Our target is a DUF4314 domain-containing protein from Ruminococcus, and the sequence may cover just one of its domains. Our binder is a nanobody, numbered sequentially rather than by an antibody scheme.

Target: MRIPSRNEVESYRSRYPAGTRICCDCMSDDPRPVPPGTTGTVMGVDDMCSIMVSWDNGQGLSLVPGVDSFHVISQEESQSEAHDMGMQL

Starting nanobody: QVQLVESGGGSVQAGGSLRLSCAASGSISSFAAMAWFRQAPGKGREGVAVIASTTYYADAVKGRFTISQDNAKNTLYLQMNSLKPEDTAMYYCAAAKYYRFGRNIYEPDYYSYWGQGTQVTVSS

In silico complex, binder last:
Amino acid sequence: MRIPSRNEVESYRSRYPAGTRICCDCMSDDPRPVPPGTTGTVMGVDDMCSIMVSWDNGQGLSLVPGVDSFHVISQEESQSEAHDMGMQL
Amino acid sequence: QVQLVESGGGSVQAGGSLRLSCAASGSISSFAAMAWFRQAPGKGREGVAVIASTTYYADAVKGRFTISQDNAKNTLYLQMNSLKPEDTAMYYCAAAKYYRFGRNIYEPDYYSYWGQGTQVTVSS
């Protein structure tokens, strides 16, 4: 198991600060993964570059960069989705 | 995909020794953790020993069992000394490829990959 450098950890913390809204696209190699499409809020990034998330479904599992698929939910993405469907989500 | 195959189980008298082996299909040096679990008849699966950045042992086996790995052979070992009848169980090798915060490394649900088990029987 590789131990990330301080620069690597700081880079992830800068990209995924606490409060970031994030969507799980695919969580790999876990017995009970967070389902695809689940949204959550980043709580921080630990010294192993694990992105700690409070998922809206109540789970508290981290995302593993380079393994799990996920994306940050942008304000533009949220506005575009609501506009396309004509709905308030 | 990781395949795990245990061997080295068998019957032994109390006070005896056995060494279990777990052959892995992947490079075990890159795994976040490997572990031995055991399940006695009528009981749940319980952790025996874990190897990650350091080693951990269940209280019932401390000082008697040693977990180790040979990265060149991609093999995990459990050296079992001073065996007792209460050590009788099916022993399972388990692996987790990735570190994931939010799961307990000492519980079975931390591990995505499992062997089919090898039986250890200790007679008095």

Every structure and every effect on binding here is computed, a prediction model's judgment of the interface rather than a measurement.

The nanobody sits on the target mainly through CDR3. Its R100 lies against target M27, D30, L61 and V64, forms salt bridges with D30 and D68, and hydrogen-bonds to the backbone of S28 and S62. Next door, F101 rests on the target's M52 and pairs its backbone with S62, while Y99 hydrogen-bonds to D46 and covers M48 and S50.

Binder residues Y98, S112 and Y113 gather around target D29, with Y98 also reaching V67. The binder's R103 and D109 form salt bridges with target D30 and R32, respectively. From CDR1, S29 makes a backbone hydrogen bond to target M1.

Each variant is built on the best design so far, the incumbent, and compared with it. Substitutions always refer to the nanobody.

## Variant 1: G102R

G102R is predicted to impair binding severely. This CDR3 glycine only grazes target G60 and L61, yet with arginine the model cannot place the nanobody reliably. Perhaps a side chain has no room here, or the loop needs a backbone shape that glycine adopts easily.

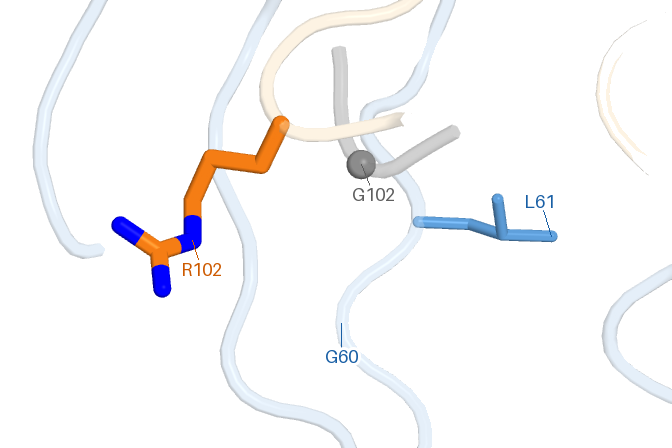
G102R near target G60 and L61, with the old side chain in gray, the new one in orange and target residues in blue. Dashes in these pictures mark polar contacts in a single prediction; the discussion ignores those that don't recur across predictions.

## Variant 2: S30E

S30E scores level with the incumbent. Serine and glutamate alike merely brush target M1 from CDR1, so the added charge apparently finds little to interact with. We keep serine.

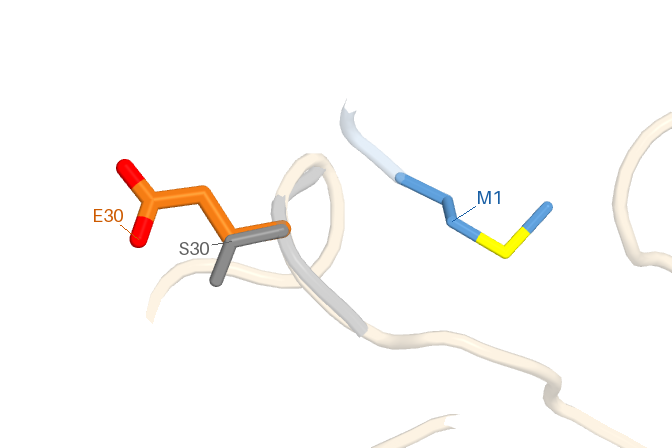
S30E beside target M1.

## Variant 3: R100Y+F101L+Y113S

R100Y+F101L+Y113S scores far below the incumbent, and no dependable pose emerges. These substitutions remove the arginine that bridges target D30 and D68, the ring on M52 and the tyrosine bonded to D29. Losing a positive charge among aspartates could be costly, but we cannot separate the effects.

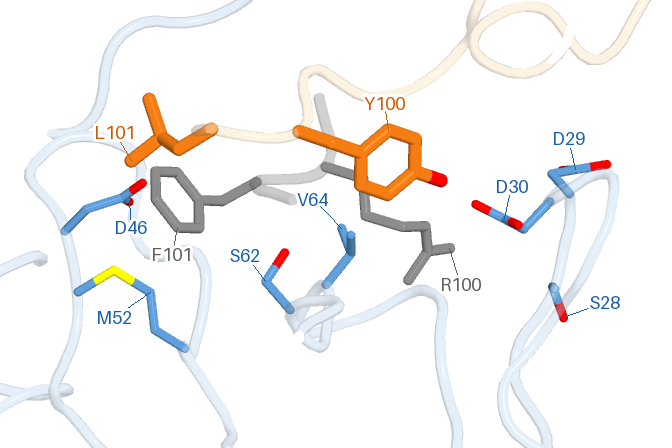
R100Y and F101L laid onto the earlier design's pose, with target S28, D29, D30, D46, M52, S62 and V64.

## Variant 4: D109L

D109L is predicted to improve binding. In CDR3, aspartate's salt bridge to target R32 gives way to leucine packing against that same residue. The binder's R103 also no longer holds its positive charge close to R32.

Arginine has a hydrocarbon stem, and covering it may be worth more than an ion pair that competes with water. This variant becomes the incumbent.

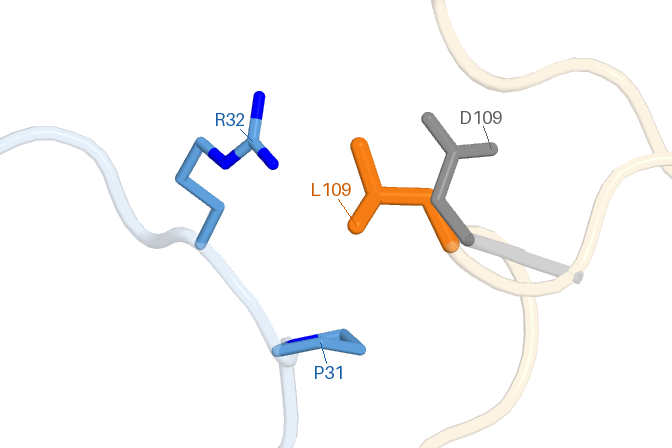
D109L with target P31 and R32.

## Variant 5: F101N

With F101N, predicted binding is greatly impaired. Asparagine keeps the contact with target M52 and the backbone bonds to S62, and even adds a hydrogen bond to D46. Elsewhere, the binder's L109 loses its packing on R32. The local contacts do not explain so large a drop, although the loop may settle differently in this background.

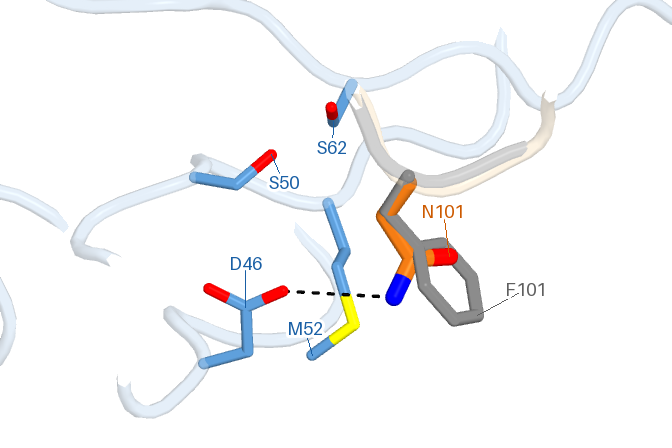
F101N among target D46, S50, M52 and S62.

## Variant 6: F101P

F101P falls far below the incumbent, leaving the pose uncertain. Phenylalanine's backbone pairs with target S62. Proline lacks an amide hydrogen and restricts the chain, either of which could disrupt that pairing.

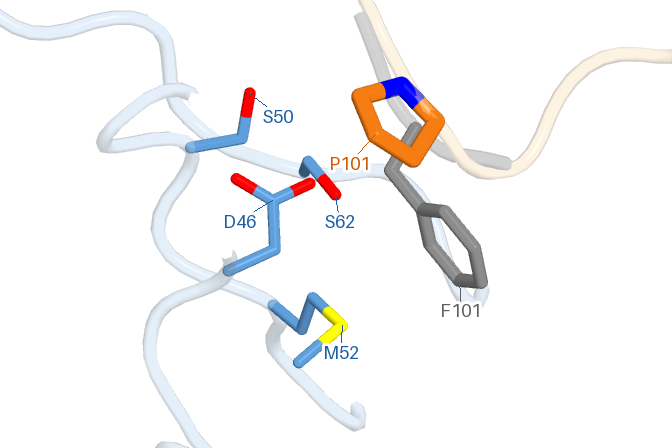
F101P with target D46, S50, M52 and S62.

## Variant 7: F101I

F101I is expected to impair binding sharply, and the model finds no convincing placement. Isoleucine is hydrophobic like phenylalanine, so that property alone is not enough beside target M52. Its branch close to the backbone might interfere with the bonds to S62.

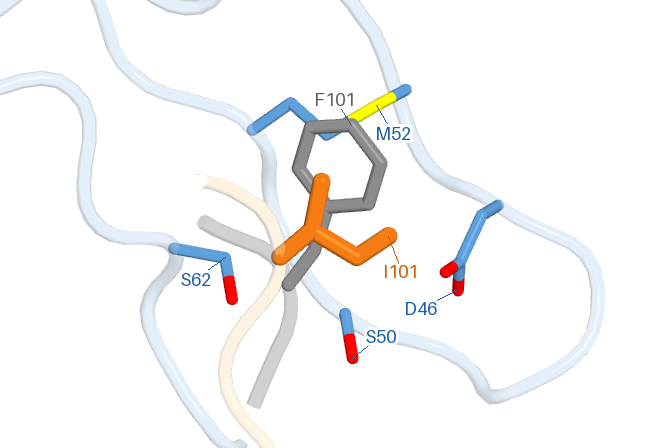
F101I facing target D46, S50, M52 and S62.

## Variant 8: L109P

L109P scores far below the incumbent. Where leucine lies against target R32, proline only skims P31, and the binder's R100 loses its hydrogen bond to the backbone of target S28. A short, rigid residue probably both uncovers R32 and disturbs the rest of CDR3. Leucine stays.

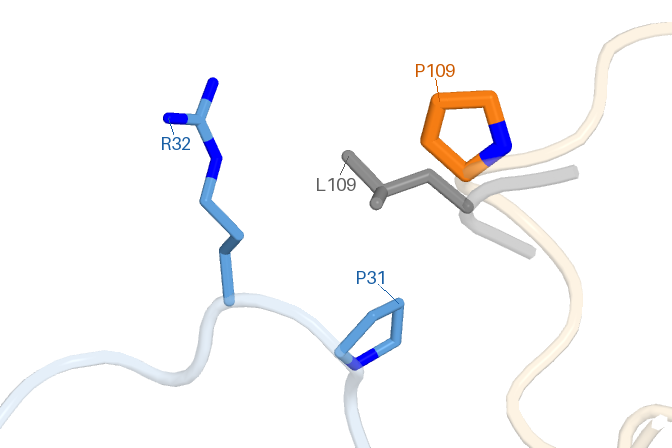
L109P next to target P31 and R32.

## Variant 9: S30L+G102L+R103A

For S30L+G102L+R103A, the prediction is a large loss of binding, with no trustworthy pose. Leucines replace the serine near target M1 and the glycine near G60 and L61. Alanine removes R103's salt bridge to target D30, its hydrogen bond to the R32 backbone and its packing on L61. This variant alone cannot apportion the damage.

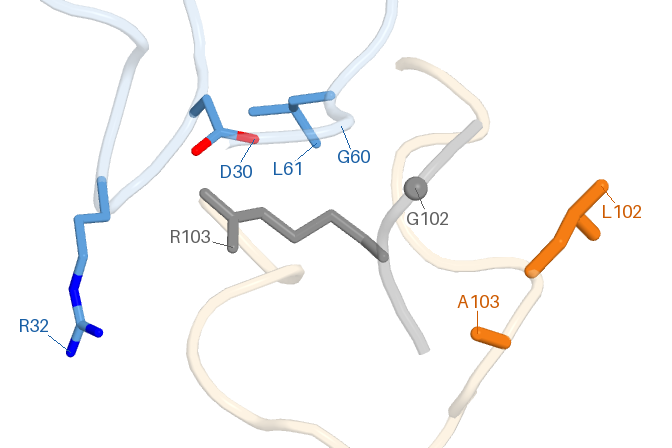
G102L and R103A placed on the earlier design's pose, with target D30, R32, G60 and L61.

## Variant 10: S30M+Y99L+R103K

S30M+Y99L+R103K lands far below the incumbent, and its position on the target is unresolved. Leucine cannot supply Y99's hydrogen bond to target D46. Lysine keeps R103's charge but lacks the broad guanidinium group that can engage target D30 and the R32 backbone together. Either change could matter, as could the methionine in CDR1.

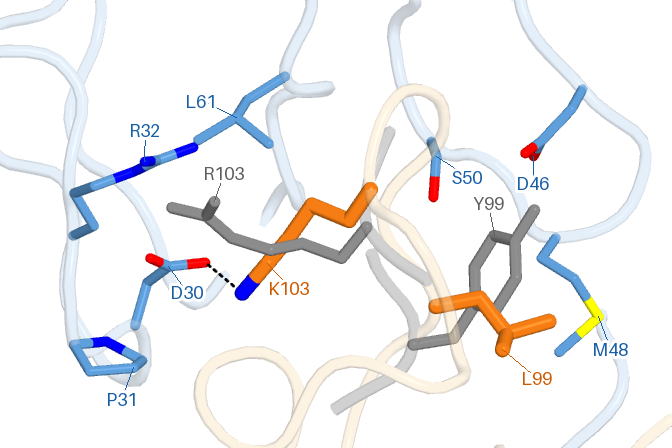
Y99L and R103K with target D30, P31, R32, D46, M48, S50 and L61.

## Variant 11: G102L

G102L by itself is predicted to impair binding heavily, again without a reliable pose. It would therefore suffice to explain variant 9, which tells us little about R103A. Both a charged and a hydrophobic side chain now fare badly beside target G60 and L61, suggesting that glycine's small size or backbone freedom is what counts.

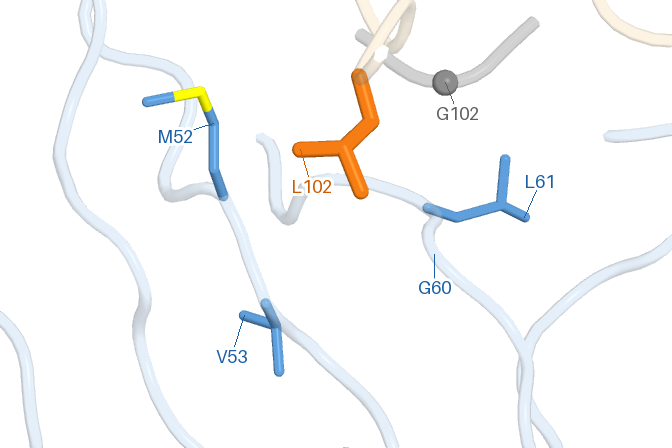
G102L near target M52, V53, G60 and L61.

## Variant 12: A96K

A96K scores above the incumbent. Alanine, at the start of CDR3, has no stable contact with the target. Lysine reaches the acidic loop, lying along D29, hydrogen-bonding to its backbone and forming a salt bridge with D30.

Its neighbours adjust. Y98 gains a backbone hydrogen bond to target D29, Y99 touches M1 and R103 packs against D30. Meanwhile, R100 lets go of D30 and Y113 loses its hydrogen bond to D29. A long, positive side chain plausibly suits these adjacent aspartates well enough to outweigh the losses. We carry K96 forward with L109.

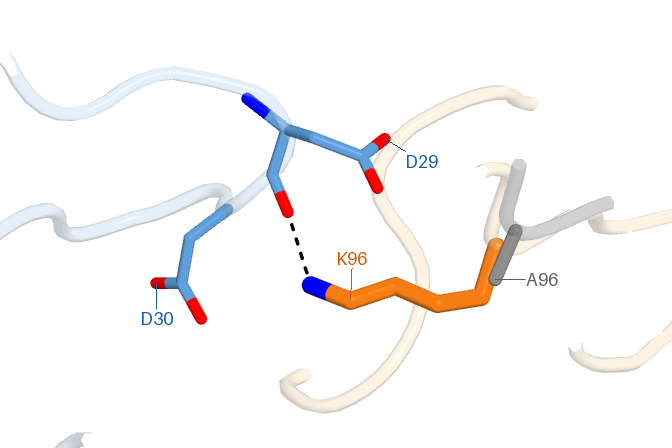
A96K with target D29 and D30.

## Variant 13: K96S+Y99F+R103Y

K96S+Y99F+R103Y is predicted to impair binding drastically, and the model settles on no clear pose. Both positive partners of target D30 disappear, along with the tyrosine hydroxyl available to D46. That fits a need for polar partners at these aspartates, without showing which loss matters most.

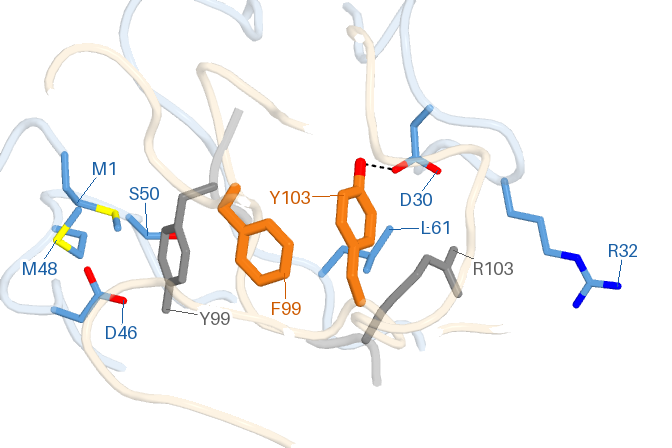
R103Y and Y99F with target M1, D30, R32, D46, M48, S50 and L61.

## Variant 14: S112V

S112V improves predicted binding. In the incumbent, this CDR3 serine touches target D29 and hydrogen-bonds to it and to the backbone of D29 and D30. Valine gives up those bonds and packs against both residues, while the binder's K96 gains a salt bridge to D29.

Close packing, with lysine answering the charge, seems to serve this loop better than serine's hydrogen bonds. V112 joins the incumbent.

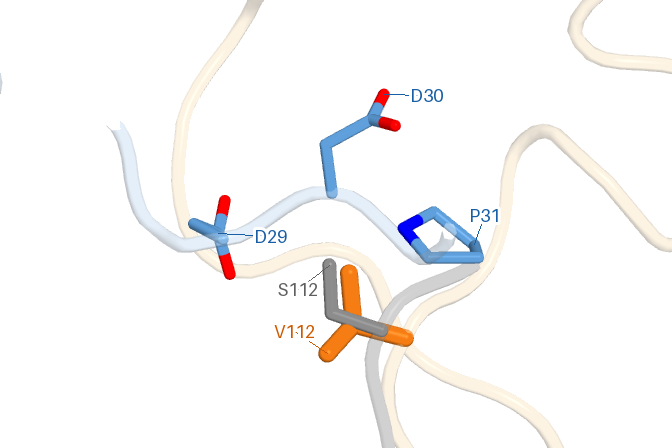
S112V beside target D29, D30 and P31.

## Variant 15: E107D

E107D leaves predicted binding essentially unchanged. Neither acidic residue makes a lasting target contact from this CDR3 position. The binder's K96 loses its salt bridge to target D30, and R103 its packing there, so those contacts appear dispensable in this setting. We retain glutamate.

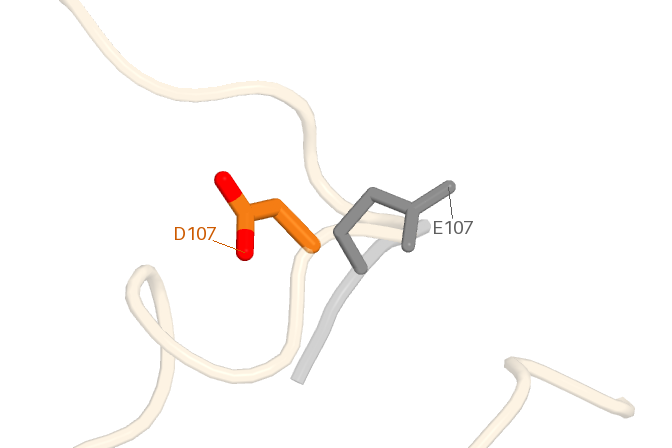
E107D, with no target residue close enough to be drawn.

## Variant 16: V112E

V112E scores far below the incumbent. Glutamate still lies against target D29 and D30 and adds a hydrogen bond to the D30 backbone, but the binder's K96 loses its salt bridge to D29. The likely problem is a negative charge pressed against two aspartates, which an extra hydrogen bond does not offset.

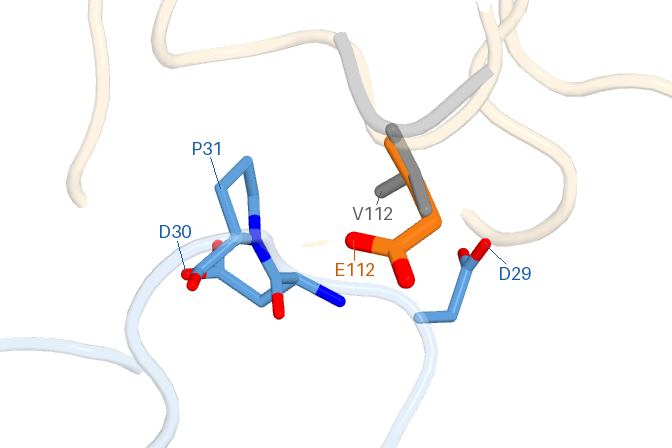
V112E with target D29, D30 and P31.

## Variant 17: T54G+F101N+N104G

T54G+F101N+N104G is predicted to improve binding and becomes the incumbent. Position 54 in CDR2 and position 104 in CDR3 have no persistent target contact before or after. N101 preserves the packing on target M52 and the backbone bonds to S62, and adds a hydrogen bond to D46. K96 loses its salt bridge to target D30, and R103 its packing on that residue.

Recall that F101N makes the same local contacts in variant 5 and scores far below that incumbent. The glycines might let the loops accommodate asparagine, but K96 and V112 have also arrived since then. The gain belongs to the combination, in this background.

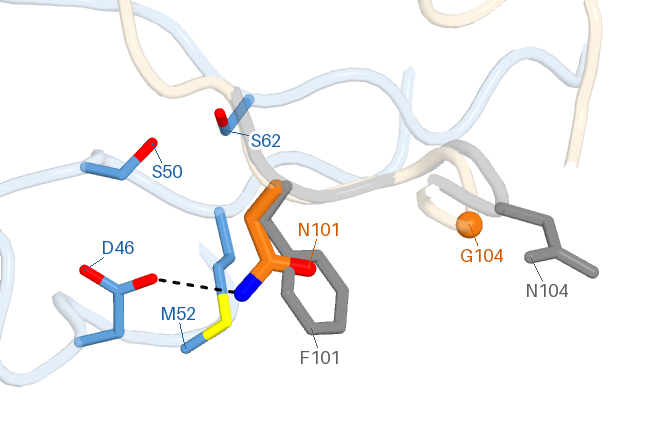
F101N and N104G, with target D46, S50, M52 and S62.

## What the target wants

The best design carries T54G+A96K+F101N+N104G+D109L+S112V. It scores far above the start, and its interface is confidently predicted.

Final nanobody: QVQLVESGGGSVQAGGSLRLSCAASGSISSFAAMAWFRQAPGKGREGVAVIASGTYYADAVKGRFTISQDNAKNTLYLQMNSLKPEDTAMYYCAAKKYYRNGRGIYEPLYYVYWGQGTQVTVSS

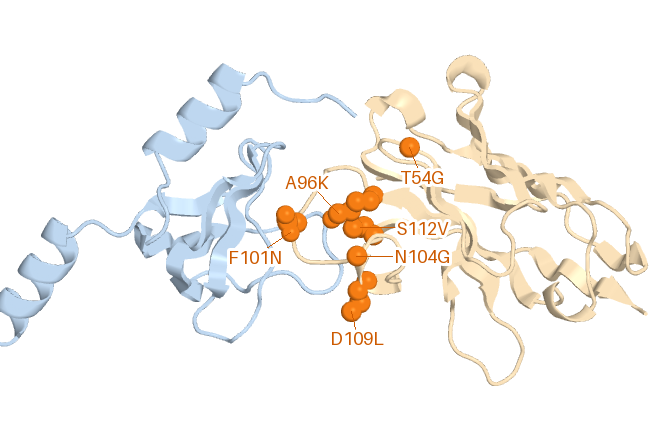
The whole final complex, with the target in pale blue, the binder in pale orange and side chains that differ from the start as orange spheres.

The predictions favor a CDR3 that meets the target's aspartates with long, positive side chains: K96 at D29, R103 at D30 and R100 at D68. Around them, Y98 covers target D29 and V67, and Y99 bonds to D46 while lying on M48 and S50. R100, R103 and Y99 are replaced only in combinations, so their individual importance remains an inference.

Nonpolar packing is favored alongside those charges, with leucine at binder position 109 against target P31 and R32, and valine at 112 against D29 and D30. Position 101 appears to need backbone pairing with target S62 and a side chain that fits against M52. Phenylalanine serves, while asparagine scores well only in the later background with G54 and G104. Position 102 is best left as glycine.

The predictions argue against arginine or leucine at 102, proline at 101 or 109, isoleucine at 101, and a negative charge at 112.